# Mutating an antibody Fv against Rickettsiales TsaE

Target sequence: MNIINYYNIWIIYKKMKDEFKIYLPSLDVTKNFASKLAKISNKSLFISLRGKLGSGKTTFSRFFINSLSNKKIKVSSPTFPLVNIYEMSSVTIWHYDLYRLKKKSEVYALDFDIALNDIVLVEWPEIIESILPTNRIDIKFDEDKDSNLFMEIKILGNEEMKGYFGLNE

Starting antibody Fv: VH: EVKLEESGGGLVQPGGSLKLSCAASGFTLNDYTMSWVRQTPDKRLELVAATDELLKETYYPDSVKGRFTISRDRAKNTLYLQMSSLKSEDTAMYYCTRLSNEGPGGFDYWGQGTLVTVSA VL: DIVMTQSQKFMSTSVGDRVTVTCKASQNIRTFFAWYQQKPGQSPKGLIYSASNRLSGVPDRFIGSGSGTDFTLTISNVQSGDLAEYFCQQLRSNPATFGAGTKLELK

A model of the two together, with the target as the first chain:
Amino acid sequence: MNIINYYNIWIIYKKMKDEFKIYLPSLDVTKNFASKLAKISNKSLFISLRGKLGSGKTTFSRFFINSLSNKKIKVSSPTFPLVNIYEMSSVTIWHYDLYRLKKKSEVYALDFDIALNDIVLVEWPEIIESILPTNRIDIKFDEDKDSNLFMEIKILGNEEMKGYFGLNE
Amino acid sequence: EVKLEESGGGLVQPGGSLKLSCAASGFTLNDYTMSWVRQTPDKRLELVAATDELLKETYYPDSVKGRFTISRDRAKNTLYLQMSSLKSEDTAMYYCTRLSNEGPGGFDYWGQGTLVTVSA
Amino acid sequence: DIVMTQSQKFMSTSVGDRVTVTCKASQNIRTFFAWYQQKPGQSPKGLIYSASNRLSGVPDRFIGSGSGTDFTLTISNVQSGDLAEYFCQQLRSNPATFGAGTKLELK
């Protein structure tokens, strides 16, 4: 028995040279994209997550982390500890929430330099904008004029990832 | 000028197979979500397949899943619908459609349609 | 499946009139909703996306409105070319179901 695809494919819009937008009529779309991105990732990947409070950043992170786990993991927001670490069989995932970070330099006390060798999900990356790796994926959660929720995805560097999405052809 | 032209419809016996084509011009087919929508004799509309190149995903409703396959040829800018195990309830006008890039939802351009009749 | 109900199968009007076509969804679909026009002997064409936004080339007299479960298409200053069948569609969840249609006829 085949599992029905959870994507609402007709709501996906417009690729540009290195970016595209996915509308989010339901959480199934967020789950499917997060899972797809996680499964095509390798030993390391850097993802920044932007958007206002409650826009979907932690929900995306939860789907991403659980898609790489053999068991369902409770993924809580790292708002207070600033980082939670998930060690899987073949990869390690660092989940940051920098909303409460006061200074850019404090991120190194959270082992940011070590984390860059692994998979990194950063919510509220703005305070560390100047030190974000040039090879990364930026995801911004936003709404259009009709309050339709979407993710805007920009792939920076990572030519193999761009190729997967047909962006560098 | 955006244009979609379907072909390949015809009369087929139950259990038979048919391959529909949709030649696209005026736009690059792979830049859009593309679909097939059928209109049955009672005028009801049903989406029967959709595909998107960016995410490399397809969708089929339960009514046709396992029997219909959507595909495309980038070089020919052409969309296909391979139909197999055809039933009398598959009798319909089949339209090739394009999802608008202006926002979420809305199939902006439809072809002229190609008729598929399934009867013994 | 989300059921889209167009309760009026036929509507009579005259050129120059204002007419309102209705569509109701069985569940909240927010604004993931579209309207289509099918003239006699022709294929459907897109009219409205996101409940209220006209597609390119659609005249200003076509006004879509609504969100949630209740949607309308209002046609002001009806032209003879507007005498067609109108279909609604939800695009929030699979299957992306259509209404059964409302045929606009000359009185």

The target is TsaE, a tRNA threonylcarbamoyladenosine biosynthesis protein from an unclassified Rickettsiales bacterium, or possibly one domain of it. At the start, both antibody chains surround target W10, on a short N-terminal helix. CDR-H2 lies against a hydrophobic patch that includes target I12, F20, I22 and F165, while the light chain reaches target P25 and the polar stretch from K145 to N148.

All structures and binding changes here are computed predictions, not measurements. Numbering runs sequentially along each chain, and antibody residues are marked heavy or light. Each round mutates the working design, the best so far.

## Round 1: Heavy L55→E

In predicted binding, heavy L55→E is a large step backward from the starting design. The leucine sits among target Y7, I12, I22, F33 and F165; with glutamate, the complex cannot be modelled reliably. Burying a carboxylate in such greasy surroundings is probably too costly. Leucine stays.

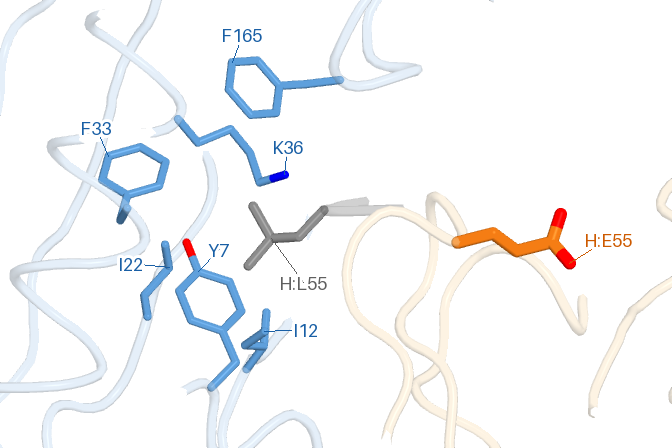
Heavy L55→E laid onto the earlier pose near target Y7, I12, I22, F33 and F165, with the old side chain gray, the new one orange and target residues blue. Only one of the repeated predictions is pictured each time, with dashes for its possible hydrogen bonds; the text goes by what most predictions agree on, which may be fewer bonds.

## Round 2: Light T31→I and L91→F

Carrying light T31→I and L91→F, the binder is predicted to attach far less firmly. Light T31 hydrogen-bonds to target N148, while light L91 touches target W10 and bonds through its backbone to N8. Isoleucine lacks the hydroxyl and phenylalanine adds bulk, but no trustworthy pose emerges to show which matters. Both are dropped.

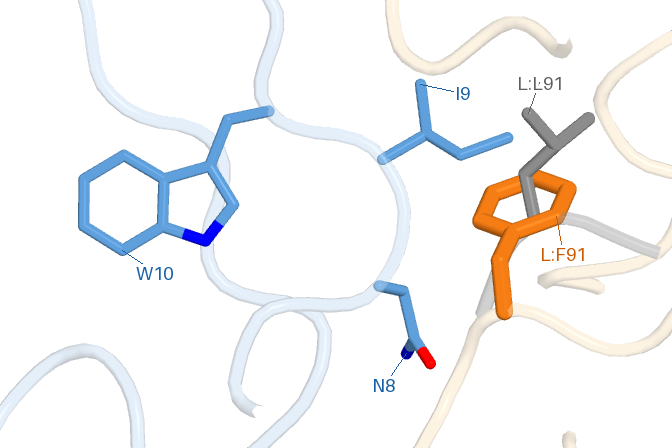
Light L91→F with target N8, I9 and W10.

## Round 3: Light L91→E and N94→M

The prediction for light L91→E with N94→M is much weaker binding. Both original residues touch target W10, and light N94 also bonds to the backbone of target Y7. The pair would bring a charge beside the indole and remove a hydrogen-bonding amide. Either could hurt, but the pose is too uncertain to interpret, and neither is kept.

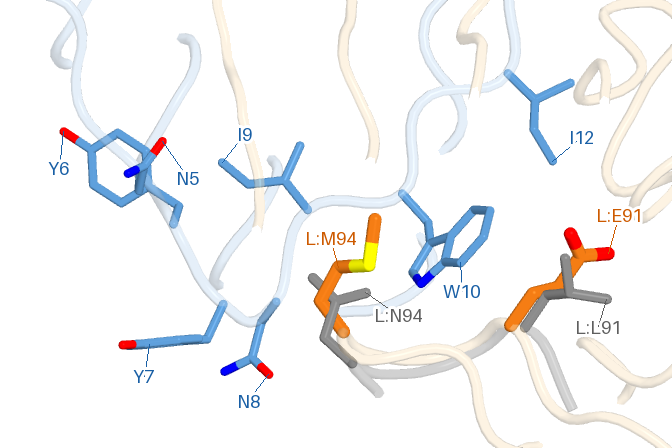
Light L91→E and N94→M with target N5 through W10 and I12.

## Round 4: Heavy E53→V and light L91→F

Heavy E53→V with light L91→F seems to help predicted binding, and both enter the working design. Heavy E53 has no consistent partner, whereas valine lies against target I12 and K14. Light F91 keeps the leucine's contacts with target N8 and W10, now offering an aromatic ring. Heavy F107 also reaches W10, and light N94 hydrogen-bonds to it.

Better nonpolar packing is a plausible explanation, though the credit cannot be divided. Since phenylalanine is tolerated here, light T31→I becomes the likelier problem in round 2.

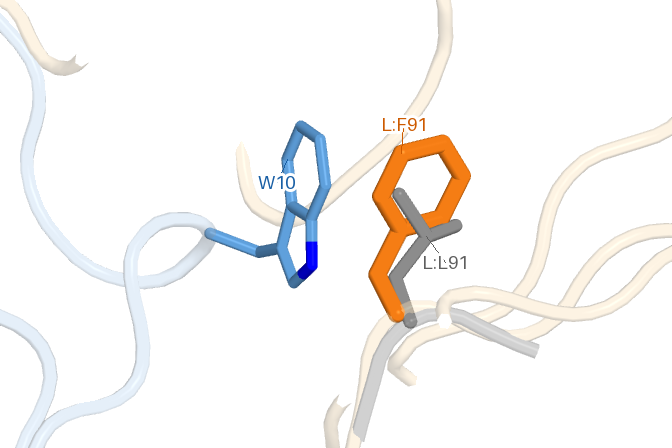
Light L91→F beside target W10, with the old binder laid onto the new pose.

## Round 5: Light S50→R

For modelled binding, light S50→R is a step backward from the working design. This CDR-L2 serine hydrogen-bonds to target D146. Arginine forms salt bridges with target D144 and D146, but also comes close to the positive K145. That repulsion, or the cost of ordering a long side chain, may outweigh the bridges. Serine stays.

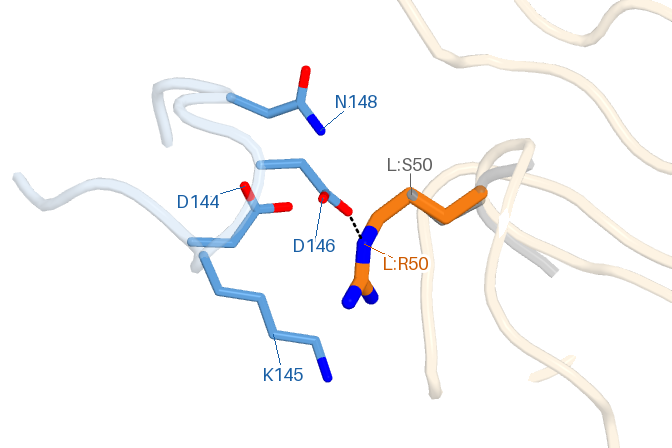
Light S50→R with target D144, K145, D146 and N148.

## Round 6: Light N94→V

With light N94→V, the binder is expected to hold less firmly. Valine exchanges the hydrogen bond to target W10 for packing against target N5 and N8, and heavy T33 loses touch with W10 too. This CDR-L3 position appears to want a polar group, which would also fit round 3. Asparagine is retained.

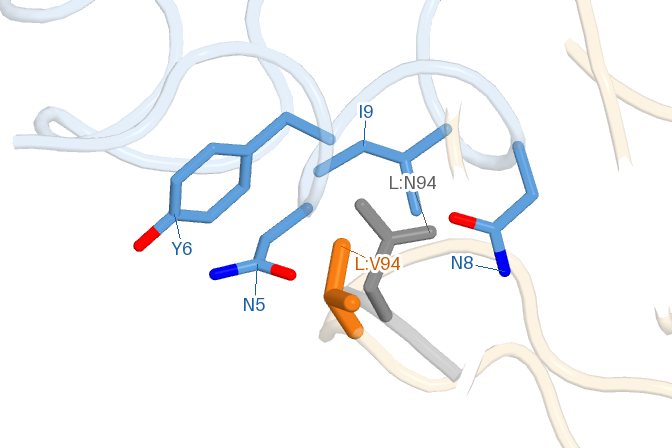
Light N94→V near target N5, Y6, N8 and I9, with the old binder laid onto the new pose.

## Round 7: Heavy L54→Y

Heavy L54→Y comes out with much weaker predicted binding. Leucine nestles against target I12, F20, I22 and F165. Tyrosine keeps only I12 of these, lying instead against target K14 and L167, and neighbouring heavy V53 loses its contacts. The long, rigid ring probably cannot fit where the branched leucine does, so it is discarded.

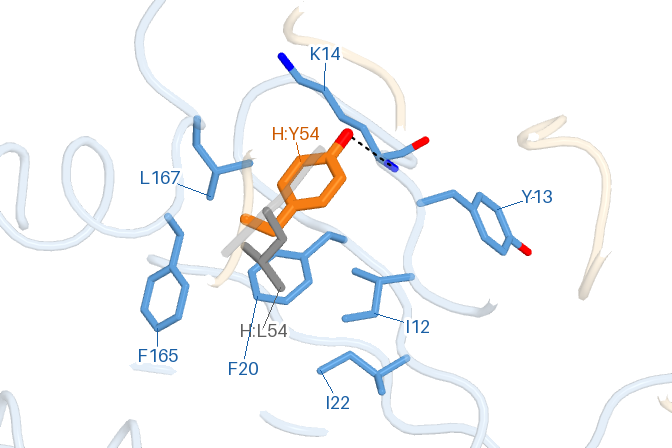
Heavy L54→Y with target I12, K14, F20, I22, F165 and L167.

## Round 8: Heavy Y59→T and light T31→H

Heavy Y59→T with light T31→H appears to hurt predicted binding. Heavy Y59 only grazes target I9, and threonine makes fuller contact with it. Light H31 gives up the hydrogen bond to target N148, instead resting on target D146 and bonding to its backbone. Losing the N148 bond may matter, as suspected in round 2, but neither round isolates it. The pair is set aside.

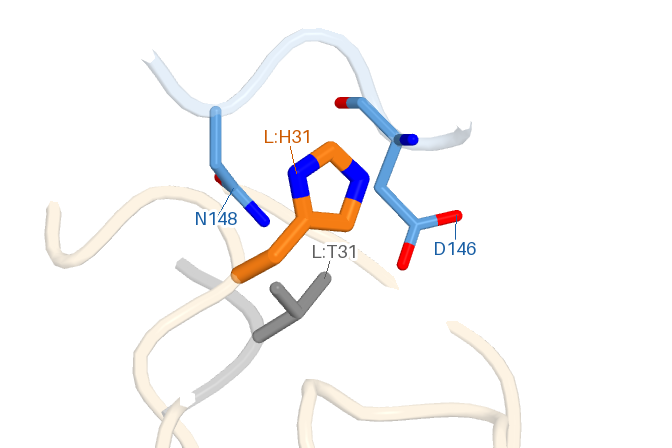
Light T31→H with target D146 and N148.

## Round 9: Heavy G105→S and light R92→A

In the binding prediction, heavy G105→S with light R92→A falls behind the working design. Both positions keep their backbone hydrogen bonds, heavy 105 to target Y13 and light 92 to target N8. Alanine no longer reaches target P25, and light S50 loses its bond to target D146. Replacing glycine might also strain CDR-H3, but the cause is unresolved. Neither is adopted.

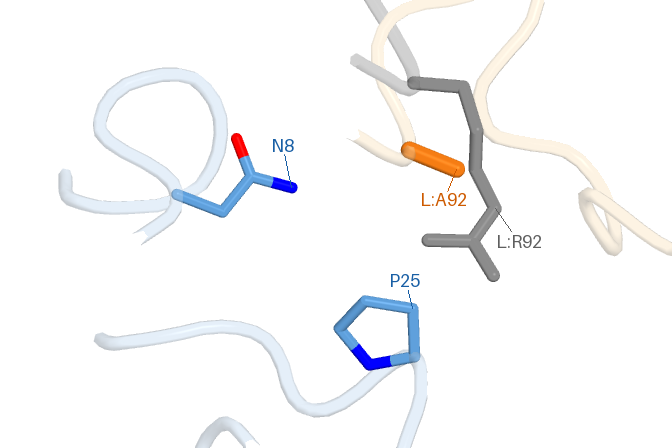
Light R92→A with target N8 and P25.

## Round 10: Light R92→Q

Carrying light R92→Q, the binder is predicted to attach about as firmly as the working design. Glutamine keeps the backbone bond to target N8 and loses the packing on target P25. That contact and the positive charge therefore look dispensable, so losing P25 alone is unlikely to explain round 9. With nothing gained, arginine stays.

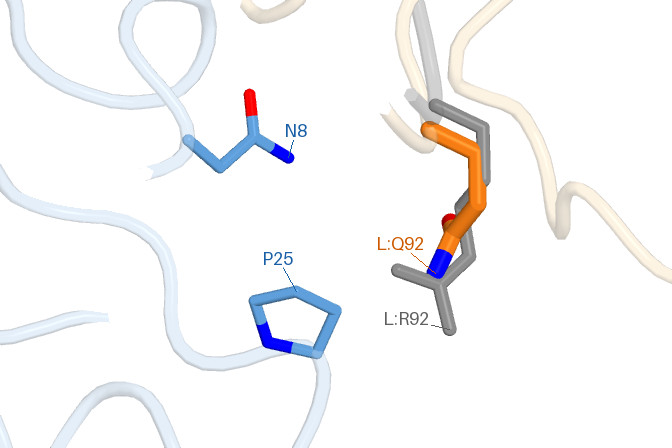
Light R92→Q with target N8 and P25.

## Round 11: Heavy E57→L and light R30→I

The model calls binding improved for heavy E57→L with light R30→I, and both are carried forward. Heavy E57 touches only target Y7, having lost its initial salt bridge to target K36. Leucine covers Y7, I9 and I12, a surface better suited to hydrocarbon than to charge. Light I30 still packs against target P25, without arginine's bond to that backbone. Heavy V53 meanwhile shifts from target I12 and K14 to E169. The wider hydrophobic contact may explain the gain, though either mutation could contribute.

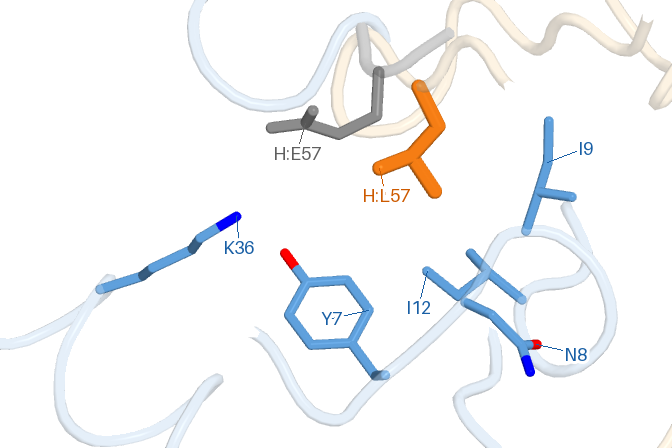
Heavy E57→L with target Y7, N8, I9, I12 and K36.

## Round 12: Heavy L54→G and light F91→L

Heavy L54→G with light F91→L looks harmful to predicted binding. Heavy L54 now spans target I12, Y13, K14, F20 and L167, whereas glycine merely brushes K14, G166 and L167. The salt bridge from heavy D31 to target K14 also goes. Light 91 touches target W10 with either side chain, so the vacated space at heavy 54 is the likelier cause, although it is not tested alone. Both changes are dropped.

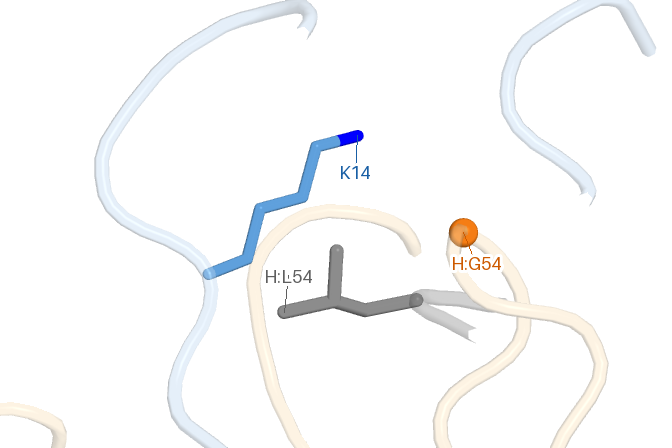
Heavy L54→G beside target K14, with the old binder laid onto the new pose.

## Round 13: Heavy L55→F and light F32→W

Heavy L55→F with light F32→W is a large step down in computed binding. Heavy F55 keeps target F165 but trades Y7 and I12 for F33 and K36, and loses the backbone-to-backbone bond with F165. Light W32 adds target L24 and N148 to the existing I11, Y23 and P25 contacts. Heavy N101 loses its bond to the target K14 backbone. The larger rings may be displacing their loops, and neither is kept.

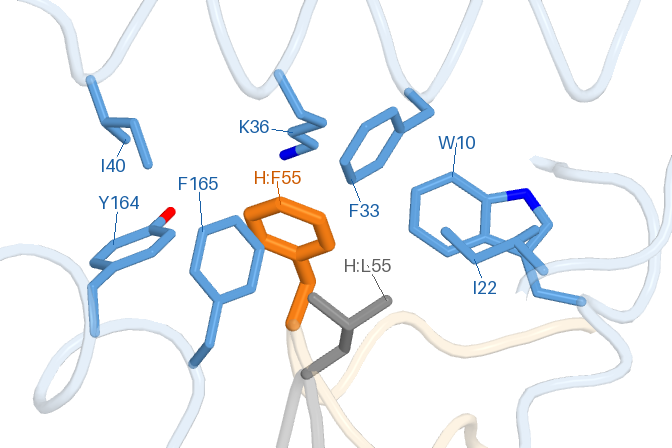
Heavy L55→F with target I22, F33, K36, Y164 and F165.

## Round 14: Heavy D52→L

With heavy D52→L, the binder is predicted to grip more firmly, and this becomes the working design. Aspartate lies against target I9 with no salt bridge. Leucine touches both I9 and I12, taking over the latter from heavy L57. The gain belongs to this single mutation, probably because it replaces an unpaired charge with hydrocarbon beside two isoleucines.

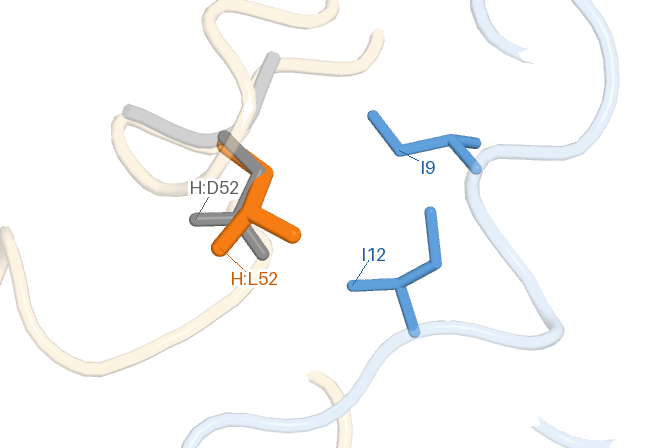
Heavy D52→L with target I9 and I12.

## Round 15: Heavy A50→M and T58→P

Predicted binding is greatly weakened by heavy A50→M with T58→P. Heavy A50 sits against target W10, and methionine extends to I9 as well. Heavy 58 has no lasting target contact as either residue. The binder shifts, separating heavy L52 from target I12 and heavy T33 from target I9. Methionine may crowd the tryptophan, or proline may distort the CDR-H2 backbone. Both are discarded.

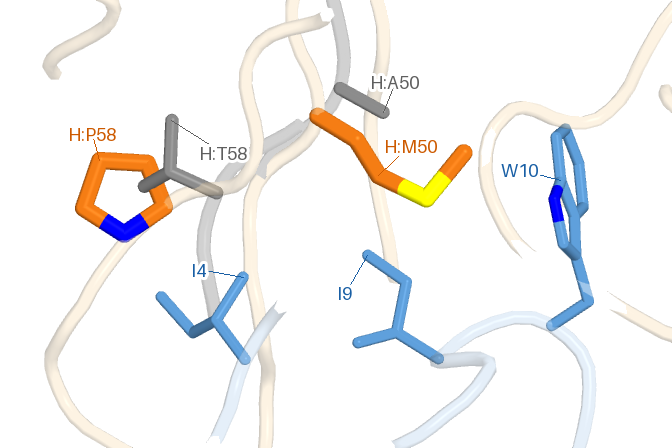
Heavy A50→M and T58→P with target I4, I9 and W10.

## Round 16: Heavy P104→F and light R92→S

Heavy P104→F with light R92→S seems to hurt predicted binding severely. Proline rests on target Y23, and phenylalanine adds Y13 and N148, but heavy G103 loses its backbone bond to Y23 and light S50 its bond to target D146. Light S92 leaves target P25 and bonds through its backbone to N8. Given round 10, I suspect the loss of proline's hold on the CDR-H3 conformation, though serine is not cleared. Neither is adopted.

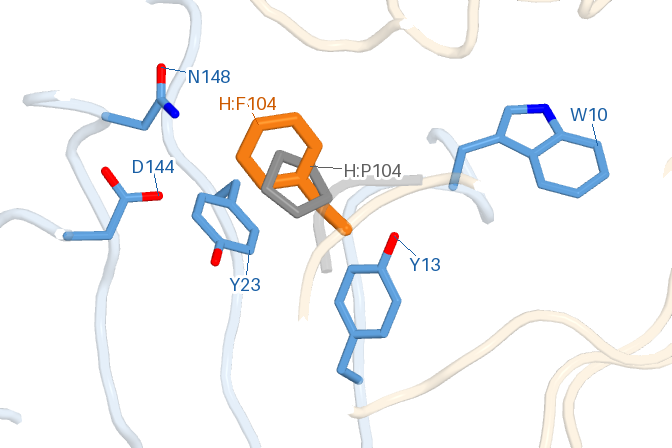
Heavy P104→F with target W10, Y13, Y23, D144 and N148.

## The final design

The best design is the one from round 14, carrying heavy D52→L, E53→V and E57→L with light R30→I and L91→F. It is predicted to bind far better than the start, with a confidently modelled interface.

Final antibody Fv: VH: EVKLEESGGGLVQPGGSLKLSCAASGFTLNDYTMSWVRQTPDKRLELVAATLVLLKLTYYPDSVKGRFTISRDRAKNTLYLQMSSLKSEDTAMYYCTRLSNEGPGGFDYWGQGTLVTVSA VL: DIVMTQSQKFMSTSVGDRVTVTCKASQNIITFFAWYQQKPGQSPKGLIYSASNRLSGVPDRFIGSGSGTDFTLTISNVQSGDLAEYFCQQFRSNPATFGAGTKLELK

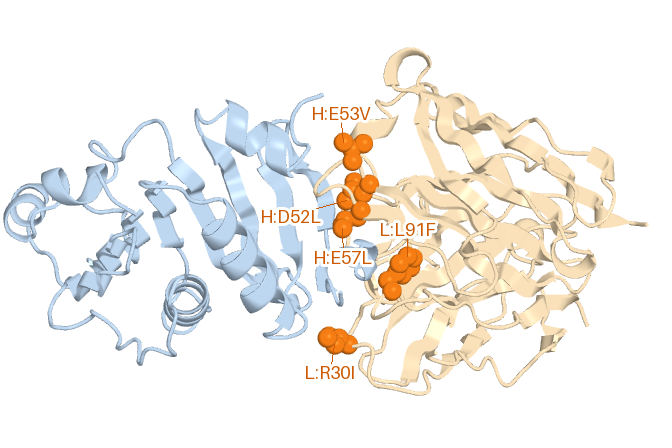
The final complex, with the target pale blue, the binder pale orange and side chains that differ from the start as orange spheres.

## What this target wants

The predictions favor enclosing target W10 with mostly nonpolar residues: heavy L47, A50, L99 and F107, and light F91 and A96. Light N94 supplies a hydrogen bond there that valine's packing does not make up for.

Along target I9, I12, F20 and F165, they favor medium-sized aliphatic side chains in CDR-H2, with leucines at heavy 52, 54, 55 and 57. The evidence is most direct at 52, 54 and 55. Avoid acids at heavy 52 and 55 and tyrosine at 54; glycine at 54 and phenylalanine at 55 are also suspect.

Around target K145, D146 and N148, the favored designs keep small, neutral hydrogen-bonding residues at light T31, S50, S52 and N53, and arginine at light 50 does worse despite its salt bridges. Light I30 and F32 cover target P25, while light 92 accepts arginine or glutamine.

Finally, the predictions favor preserving heavy G103, P104 and G105, which hold CDR-H3 against target Y13 and Y23. Be wary of bulk that adds contacts but costs backbone hydrogen bonds or shifts the pose.